The target was a bacterial PIN domain-containing protein, from a family best known for its ribonucleases. Its binding site combined nonpolar patches, charged side chains and exposed loop backbone.

Target sequence: MPDPHPLVLILDASCLLNLYATGRFGEILVVSLYRFAVADYVLDEEALFTLVRESFDGPLERAPVDLRPFIEDGLVEVMSVESTEEIATFVDLAIQIDDGEAITASLAAHRGCAVATDDRKARRVIAEQAPTVPLVSTLDLLSEWAEASQMSMSELKSVFAAMQTGASYVPGRRDPRFDWWVEVMQEEV

Starting design, a 63-residue minibinder: MIGWEDLTEEQQQEFLRQLDILQESGGDKTEFYKWLGVDDTEDTEDESFNPYVAFKLLRRRLQ

Here is the predicted structure of the unmutated complex.
């Protein structure tokens, strides 16, 4: 089986926001077997904020996403569509999926990268139209990170809670790791 | 494309209030989907949720 590492993983807006909201984005980036990237369109137009509470019972407010430290440290690469082939693939995909998803998938297909996305329609369309592109979910990345970091269930619950607050994250019921999410969130701390 | 700044203050506040309700319910999307008139189908229950997904749904409703 070919080793996918150091495979580049291009994050869609959803997965980027989920991972950022954990408060552990830097740790996840460093430990992961992937090198991470984001399309400039996603960075500039889509992954703009997470949510915070200023106090325990306070209202939700927007908090900006700032990737500059990770980009400056070389932990996240910013990619742009450049070739006529990438543009053509983007146009075809954008018929069925959102522009950020289509840009991400087009870059991955032409540059030999994987895509991180939780969107079921995007995953189906990519599997059909760009079947060589490996797909990774938010919970795939967190599972890998938790195992590599030997996290306790209690620590992992606090990470999931931070992601739930910062990203309002709810996994899809058919996510292969849905039972894992439920088990962690039920942990007594 | 509709950005956050294109929303009225009332729309912005209601979006955040609906996300607050979703979080308080432990991730129950029912009220959010009802607010946006999204059909409560098998597909909507199988989708993951986050603020980007939530904002995409709002944009579709407003267009």
């Amino acid at each position: 089986m070919p080793d996918p590492h150091p495979l580049v993983l291009i994050l869609d807006a959803s997965c980027l926001l989920n991972l950022y909201a954990t408060g552990r984005f830097g740790e996840i980036l460093v430990v992961s077997l992937y090198r991470f990237a984001v399309a400039d369109y996603v960075l500039d137009e889509e992954a703009l904020f997470t949510l915070v509470r200023e106090s325990f019972d306070g209202p939700l407010e927007r908090a900006p996403v700032d990737l500059r430290p990770f980009i400056e440290d070389g932990l996240v690469e910013v990619m742009s569509v450049e070739s006529t082939e990438e543009i053509a693939t983007f146009v075809d995909l954008a018929i069925q999926i959102d522009d950020g998803e289509a840009i991400t998938a087009s870059l991955a297909a032409h540059r030999g990268c994987a895509v991180a996305t939780d969107d079921r329609k995007a995953r189906r369309v990519i599997a059909e139209q760009a079947p060589t592109v490996p797909l990774v979910s938010t919970l795939d990345l967190l599972s890998e990170w938790a195992e590599a970091s030997q996290m306790s269930m209690s620590e992992l619950k606090s990470v999931f809670a931070a992601m739930q607050t910062g990203a309002s994250y709810v996994p899809g019921r058919r996510d292969p790791r849905f039972d894992w999410w439920v088990e962690v969130m039920q942990e007594e701390v | 494309m509709i950005g956050w700044e294109d929303l009225t203050e009332e729309q912005q506040q209601e979006f955040l209030r609906q996300l607050d309700i979703l979080q308080e319910s432990g991730g129950d999307k029912t009220e959010f989907y009802k607010w946006l008139g999204v059909d409560d189908t098998e597909d909507t229950e199988d989708e993951s949720f986050n603020p980007y997904v939530a904002f995409k749904l709002l944009r579709r409703r407003l267009q």

All structures and all gains or losses in binding were computed, and none was checked by experiment. Mutations always refer to the binder, and target residues are marked as such.

The first candidate was G27E+E47D+F49S. G27 had grazed target V170, while E47 lay against target R120 and hydrogen-bonded to its backbone, close to the like charge of target D119. Binder F49 had packed on target V170 and shared a backbone hydrogen bond with it. The result was a large predicted loss, with no reliable placement of the binder. Removing the aromatic ring may have contributed, but the three mutations could not be separated.

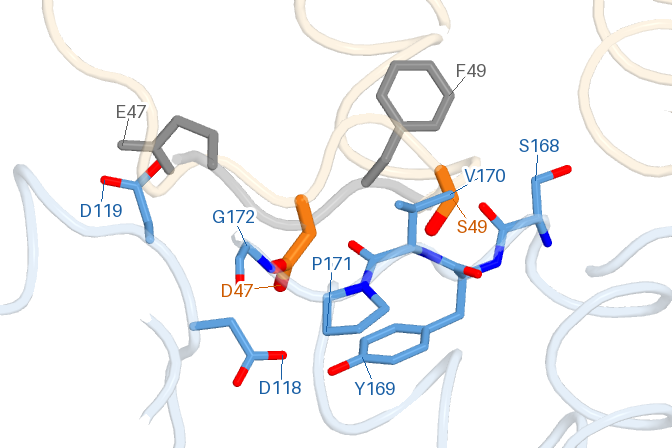
E47D and F49S overlaid on the earlier pose near target D119, V170 and P171, with old side chains gray, new ones orange and target residues blue. The close-ups each come from a single predicted structure, whose polar contacts are dashed; some don't hold up in repeat predictions, and the text doesn't count them.

E47F alone put an aromatic ring in place of the glutamate beside target D119 and R120. Computed binding stayed about level. The ring only brushed target D118, D119 and R120, and binder F49 lost its hold on target V170, while new packing formed on target Y169 and F49. These changes may have offset each other, and the starting sequence remained the working design.

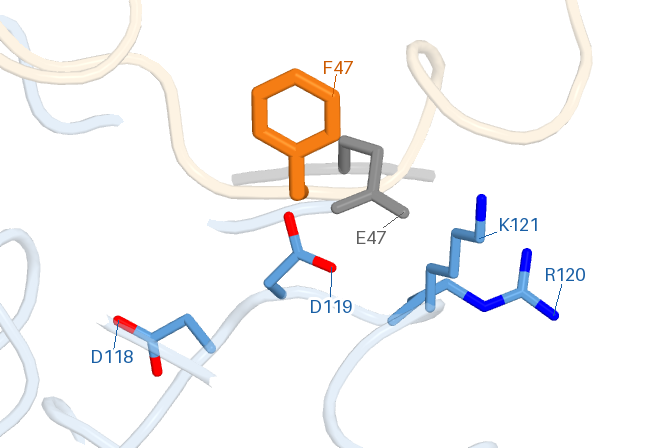
E47F beside target D118, D119, R120 and K121.

E24R reversed the charge of a first-helix residue that had no steady target contact. Computed binding went up, and this became the working design. The arginine hydrogen-bonded to the backbone of target F56 and G58, despite lying near the positive target R53. Those bonds may have helped, as may trading an acid for another polar group near target D57.

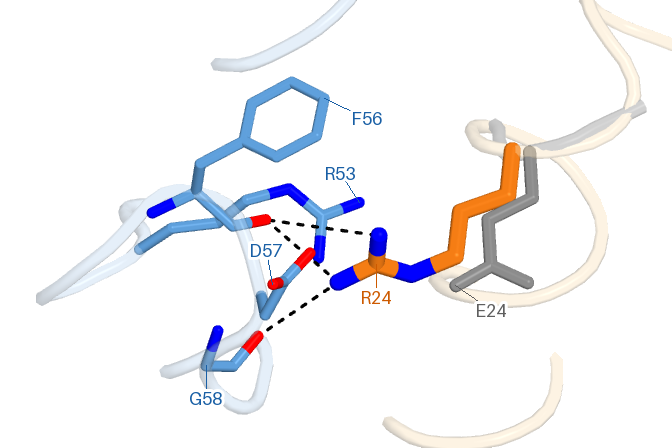
E24R with target R53, F56, D57 and G58.

E47K reversed the charge of the glutamate resting on target R120. It gave a predicted loss and was dropped. The lysine formed a salt bridge with target D119, but the R120 contacts disappeared, as did a bridge from binder K56 to target E101. Since uncharged phenylalanine had been tolerated, a positive charge near target R120 and K121 was a plausible cause.

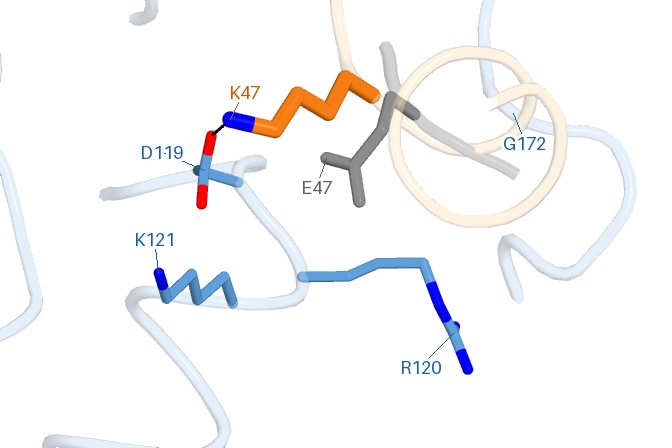
E47K among target D119, R120, K121 and G172.

Y52F removed the hydroxyl from a tyrosine that packed on target A13, S14 and E46 and hydrogen-bonded to E46. Predicted binding was essentially unchanged, so tyrosine stayed. The phenylalanine still packed on target A13 and E46, suggesting that the hydrogen bond added little.

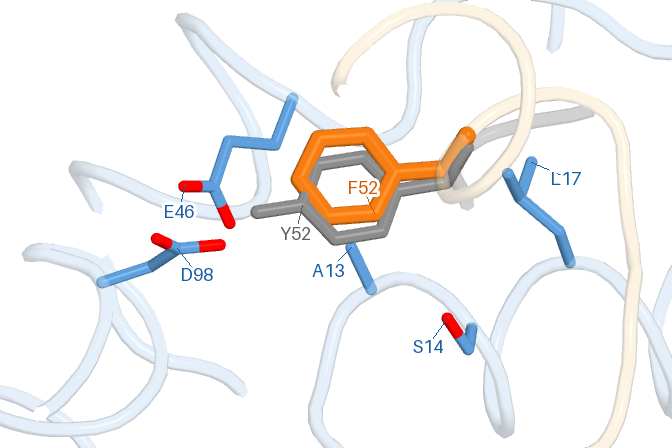
Y52F near target A13, S14 and E46.

R24L replaced the arginine that reached the backbone of target F56 and G58. Computed binding went down, and arginine was kept. Leucine found no steady contact, and a nonpolar side chain probably suited this polar setting poorly.

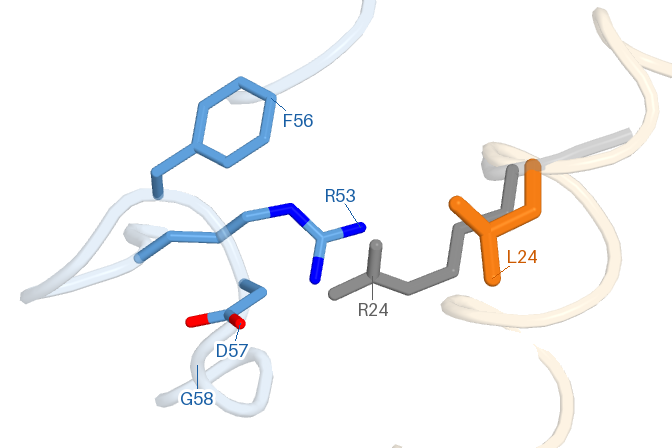
R24L facing target R53, F56, D57 and G58.

In the candidate D20V, valine replaced an aspartate that formed a salt bridge with target R53 and packed on target L60. A large predicted loss ruled it out. No dependable binding pose emerged. Valine cannot pair with arginine and favors helices only weakly, so the missing salt bridge was a likely cause, though perhaps not the only one.

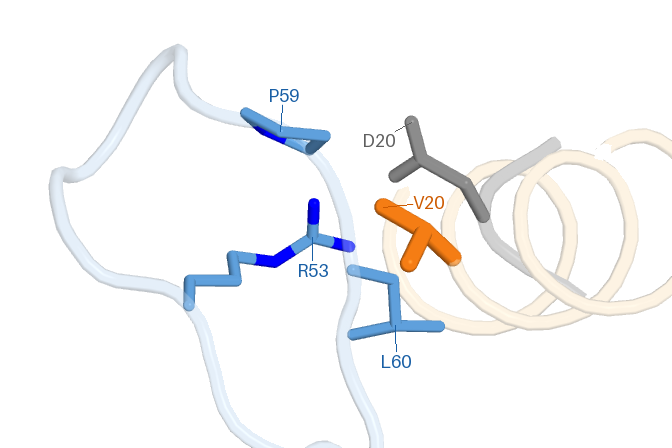
D20V overlaid on the earlier pose beside target R53, P59 and L60.

W4Y changed the aromatic residue lying on target F49 and R62. Computed binding held steady, and the working design retained tryptophan. Tyrosine covered the same residues, while binder E5 and L16 gained contacts with target R62. Either ring appeared adequate for this patch.

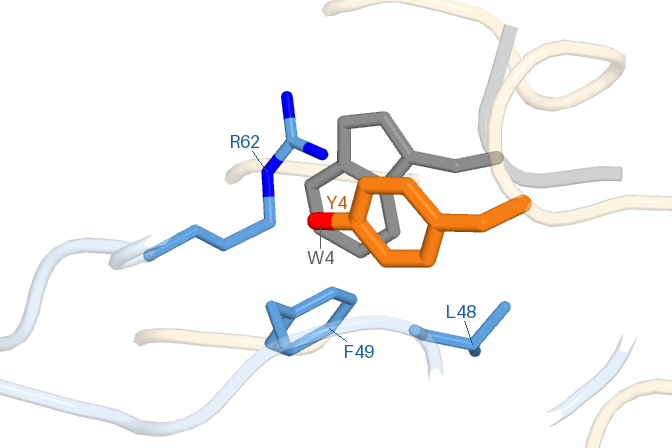
W4Y with target L48, F49 and R62.

R24Q put a neutral amide in place of the arginine bonded to the backbone of target F56 and G58. There was no clear predicted change, and arginine stayed. Glutamine had no steady contact, so those backbone bonds could not fully explain arginine's advantage over glutamate and leucine. The position seemed to favor a polar side chain without negative charge.

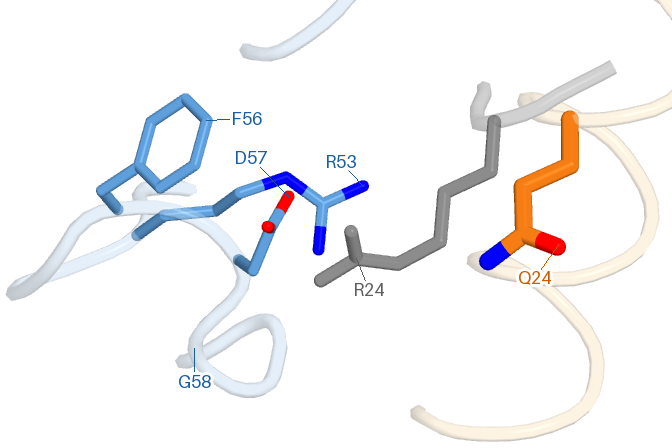
R24Q near target R53, F56, D57 and G58.

L19A shortened a first-helix leucine that packed on target L51. The candidate showed a predicted loss and was set aside. Alanine only skimmed target L51, L60 and S168. Binder R24 also lost its bond to target G58, and binder D43 its salt bridge to target R120. The leucine's bulk probably helped seat the helix.

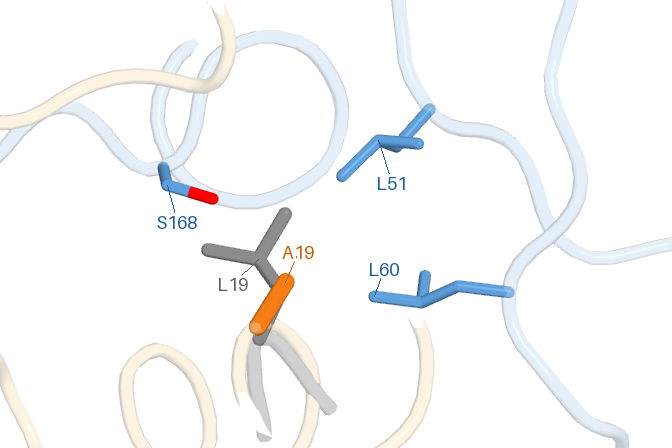
L19A with target L51, L60 and S168.

S48A took the hydroxyl off a loop serine that packed on target D118. This brought a predicted gain and joined E24R in the working design. Alanine touched both target D118 and P171, and binder N50 recovered a hydrogen bond to the backbone of target S14. A methyl group may have fitted against the proline better than a hydroxyl with no bonding partner on the target.

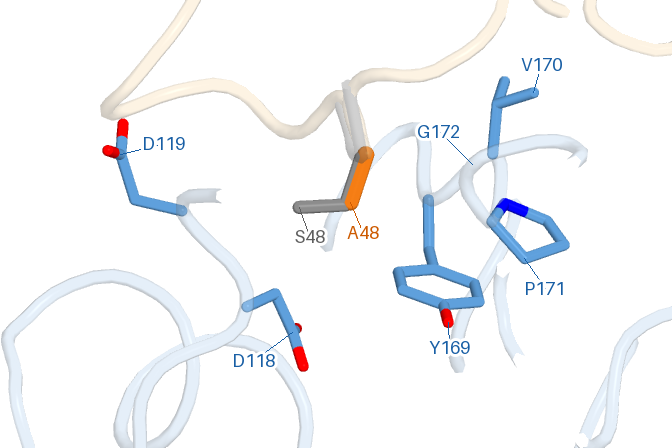
S48A near target D118, V170 and P171.

K29R exchanged one basic residue for another in the second helix, where lysine had no steady target contact. Computed binding rose, and the mutation was carried forward. Arginine packed on target V170 and hydrogen-bonded to the backbone of target P171, plausibly through its greater reach and broader head group. Elsewhere, binder M1 gained packing on target E45 and binder P51 on target L17 and F49, while some other packing was lost.

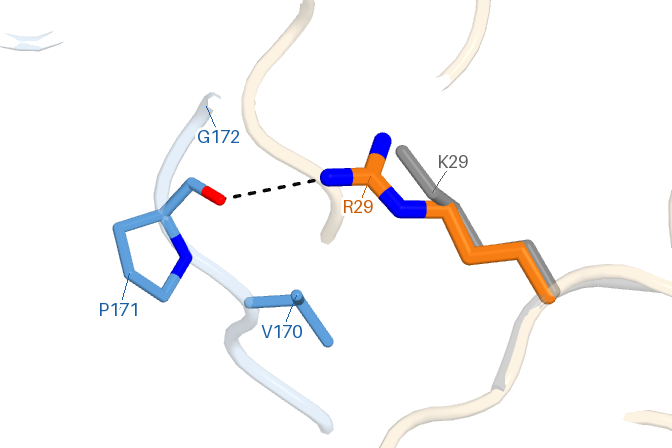
K29R beside target V170, P171 and G172.

P51A altered the proline at the start of the third helix, which packed on target L17, F49, L51 and A167. Computed binding fell sharply, and proline stayed. The binder could no longer be placed with confidence. With these neighbors, alanine may have been unable to replace the ring's packing or its restraint on the backbone.

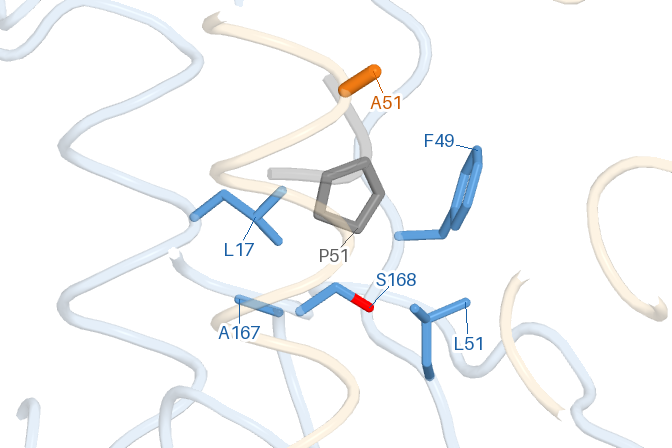
P51A overlaid on the earlier pose among target L17, F49, L51 and A167.

T41D added a charge at a loop position with no steady target contact. Predicted binding was about the same, and the mutation was not adopted. Aspartate found no partner either, as expected away from the interface.

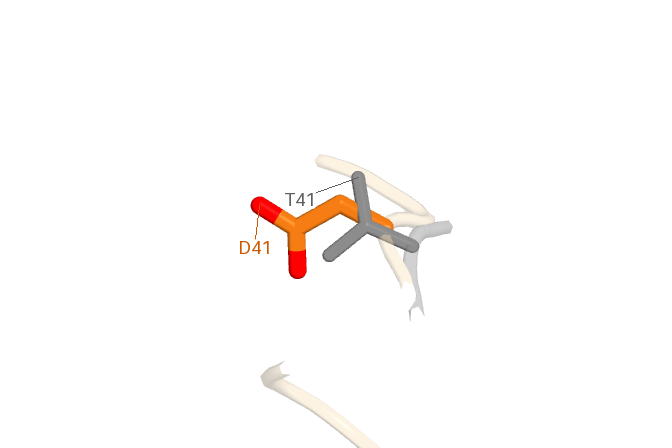
T41D, with no target residue close enough to be drawn.

P51A+Y52N+V53Q changed three consecutive residues of the third helix. P51 had packed on target L17, F49, L51 and A167, Y52 on target A13, S14 and E46, and V53 had grazed target S14. Together the mutations gave a predicted gain and entered the working design. Binder A51 formed a backbone hydrogen bond with target A167, N52 packed on target A13 and hydrogen-bonded to target S14, and Q53 packed on that serine too. Binder K56 swapped its salt bridge from target E101 to target E46, and binder L19 lost its packing on target L51.

Unlike proline, alanine has a backbone NH to donate, and the new neighbors may have let it approach the target. No single mutation could be credited, but the effect of P51A evidently depended on its surroundings.

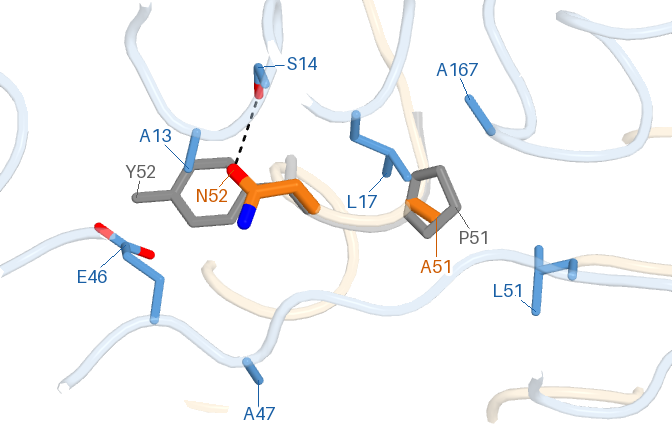
Y52N and P51A with target A13, S14, L17, E46 and A167.

That candidate was the best overall. It carried E24R+K29R+S48A+P51A+Y52N+V53Q, with a confidently modelled interface and a large predicted gain over the start.

Final sequence: MIGWEDLTEEQQQEFLRQLDILQRSGGDRTEFYKWLGVDDTEDTEDEAFNANQAFKLLRRRLQ

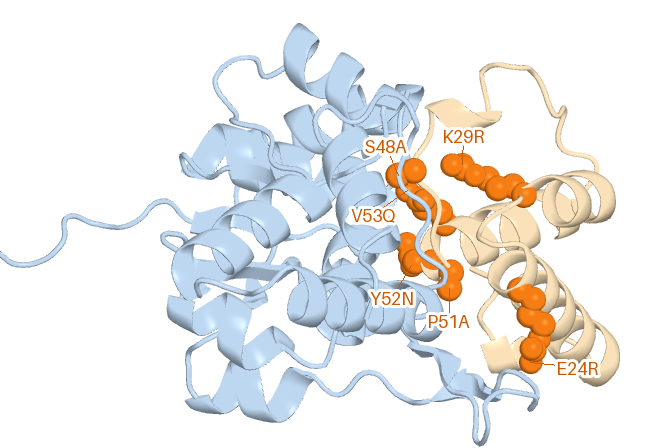
The final complex, with the target pale blue, the binder pale orange and the side chains that differ from the start as orange spheres.

The predictions favored an aspartate at binder position 20 facing target R53, and an aromatic ring at 4 on target F49 and R62. They also favored arginine or glutamine at 24, arginine at 29 along target V170 and P171, and alanine at 48. Leucine was preferred to alanine at 19, although this was tested before its packing changed. Binder positions 51 to 53 did best as a unit, with alanine near the backbone of target A167 and amides against target S14.

Other contacts in the final model were never tested singly. Binder Q23 hydrogen-bonded to target R53 and S168, binder F49 lay along target V170, and binder N50 bonded to target S14 and N18. Binder E45 and D46 paired with target R173 and R174, and binder K56 and R59 with target D98.

The predictions argued against valine at 20, leucine or glutamate at 24, lysine at 47, the G27E+E47D+F49S combination, and P51A without its accompanying mutations.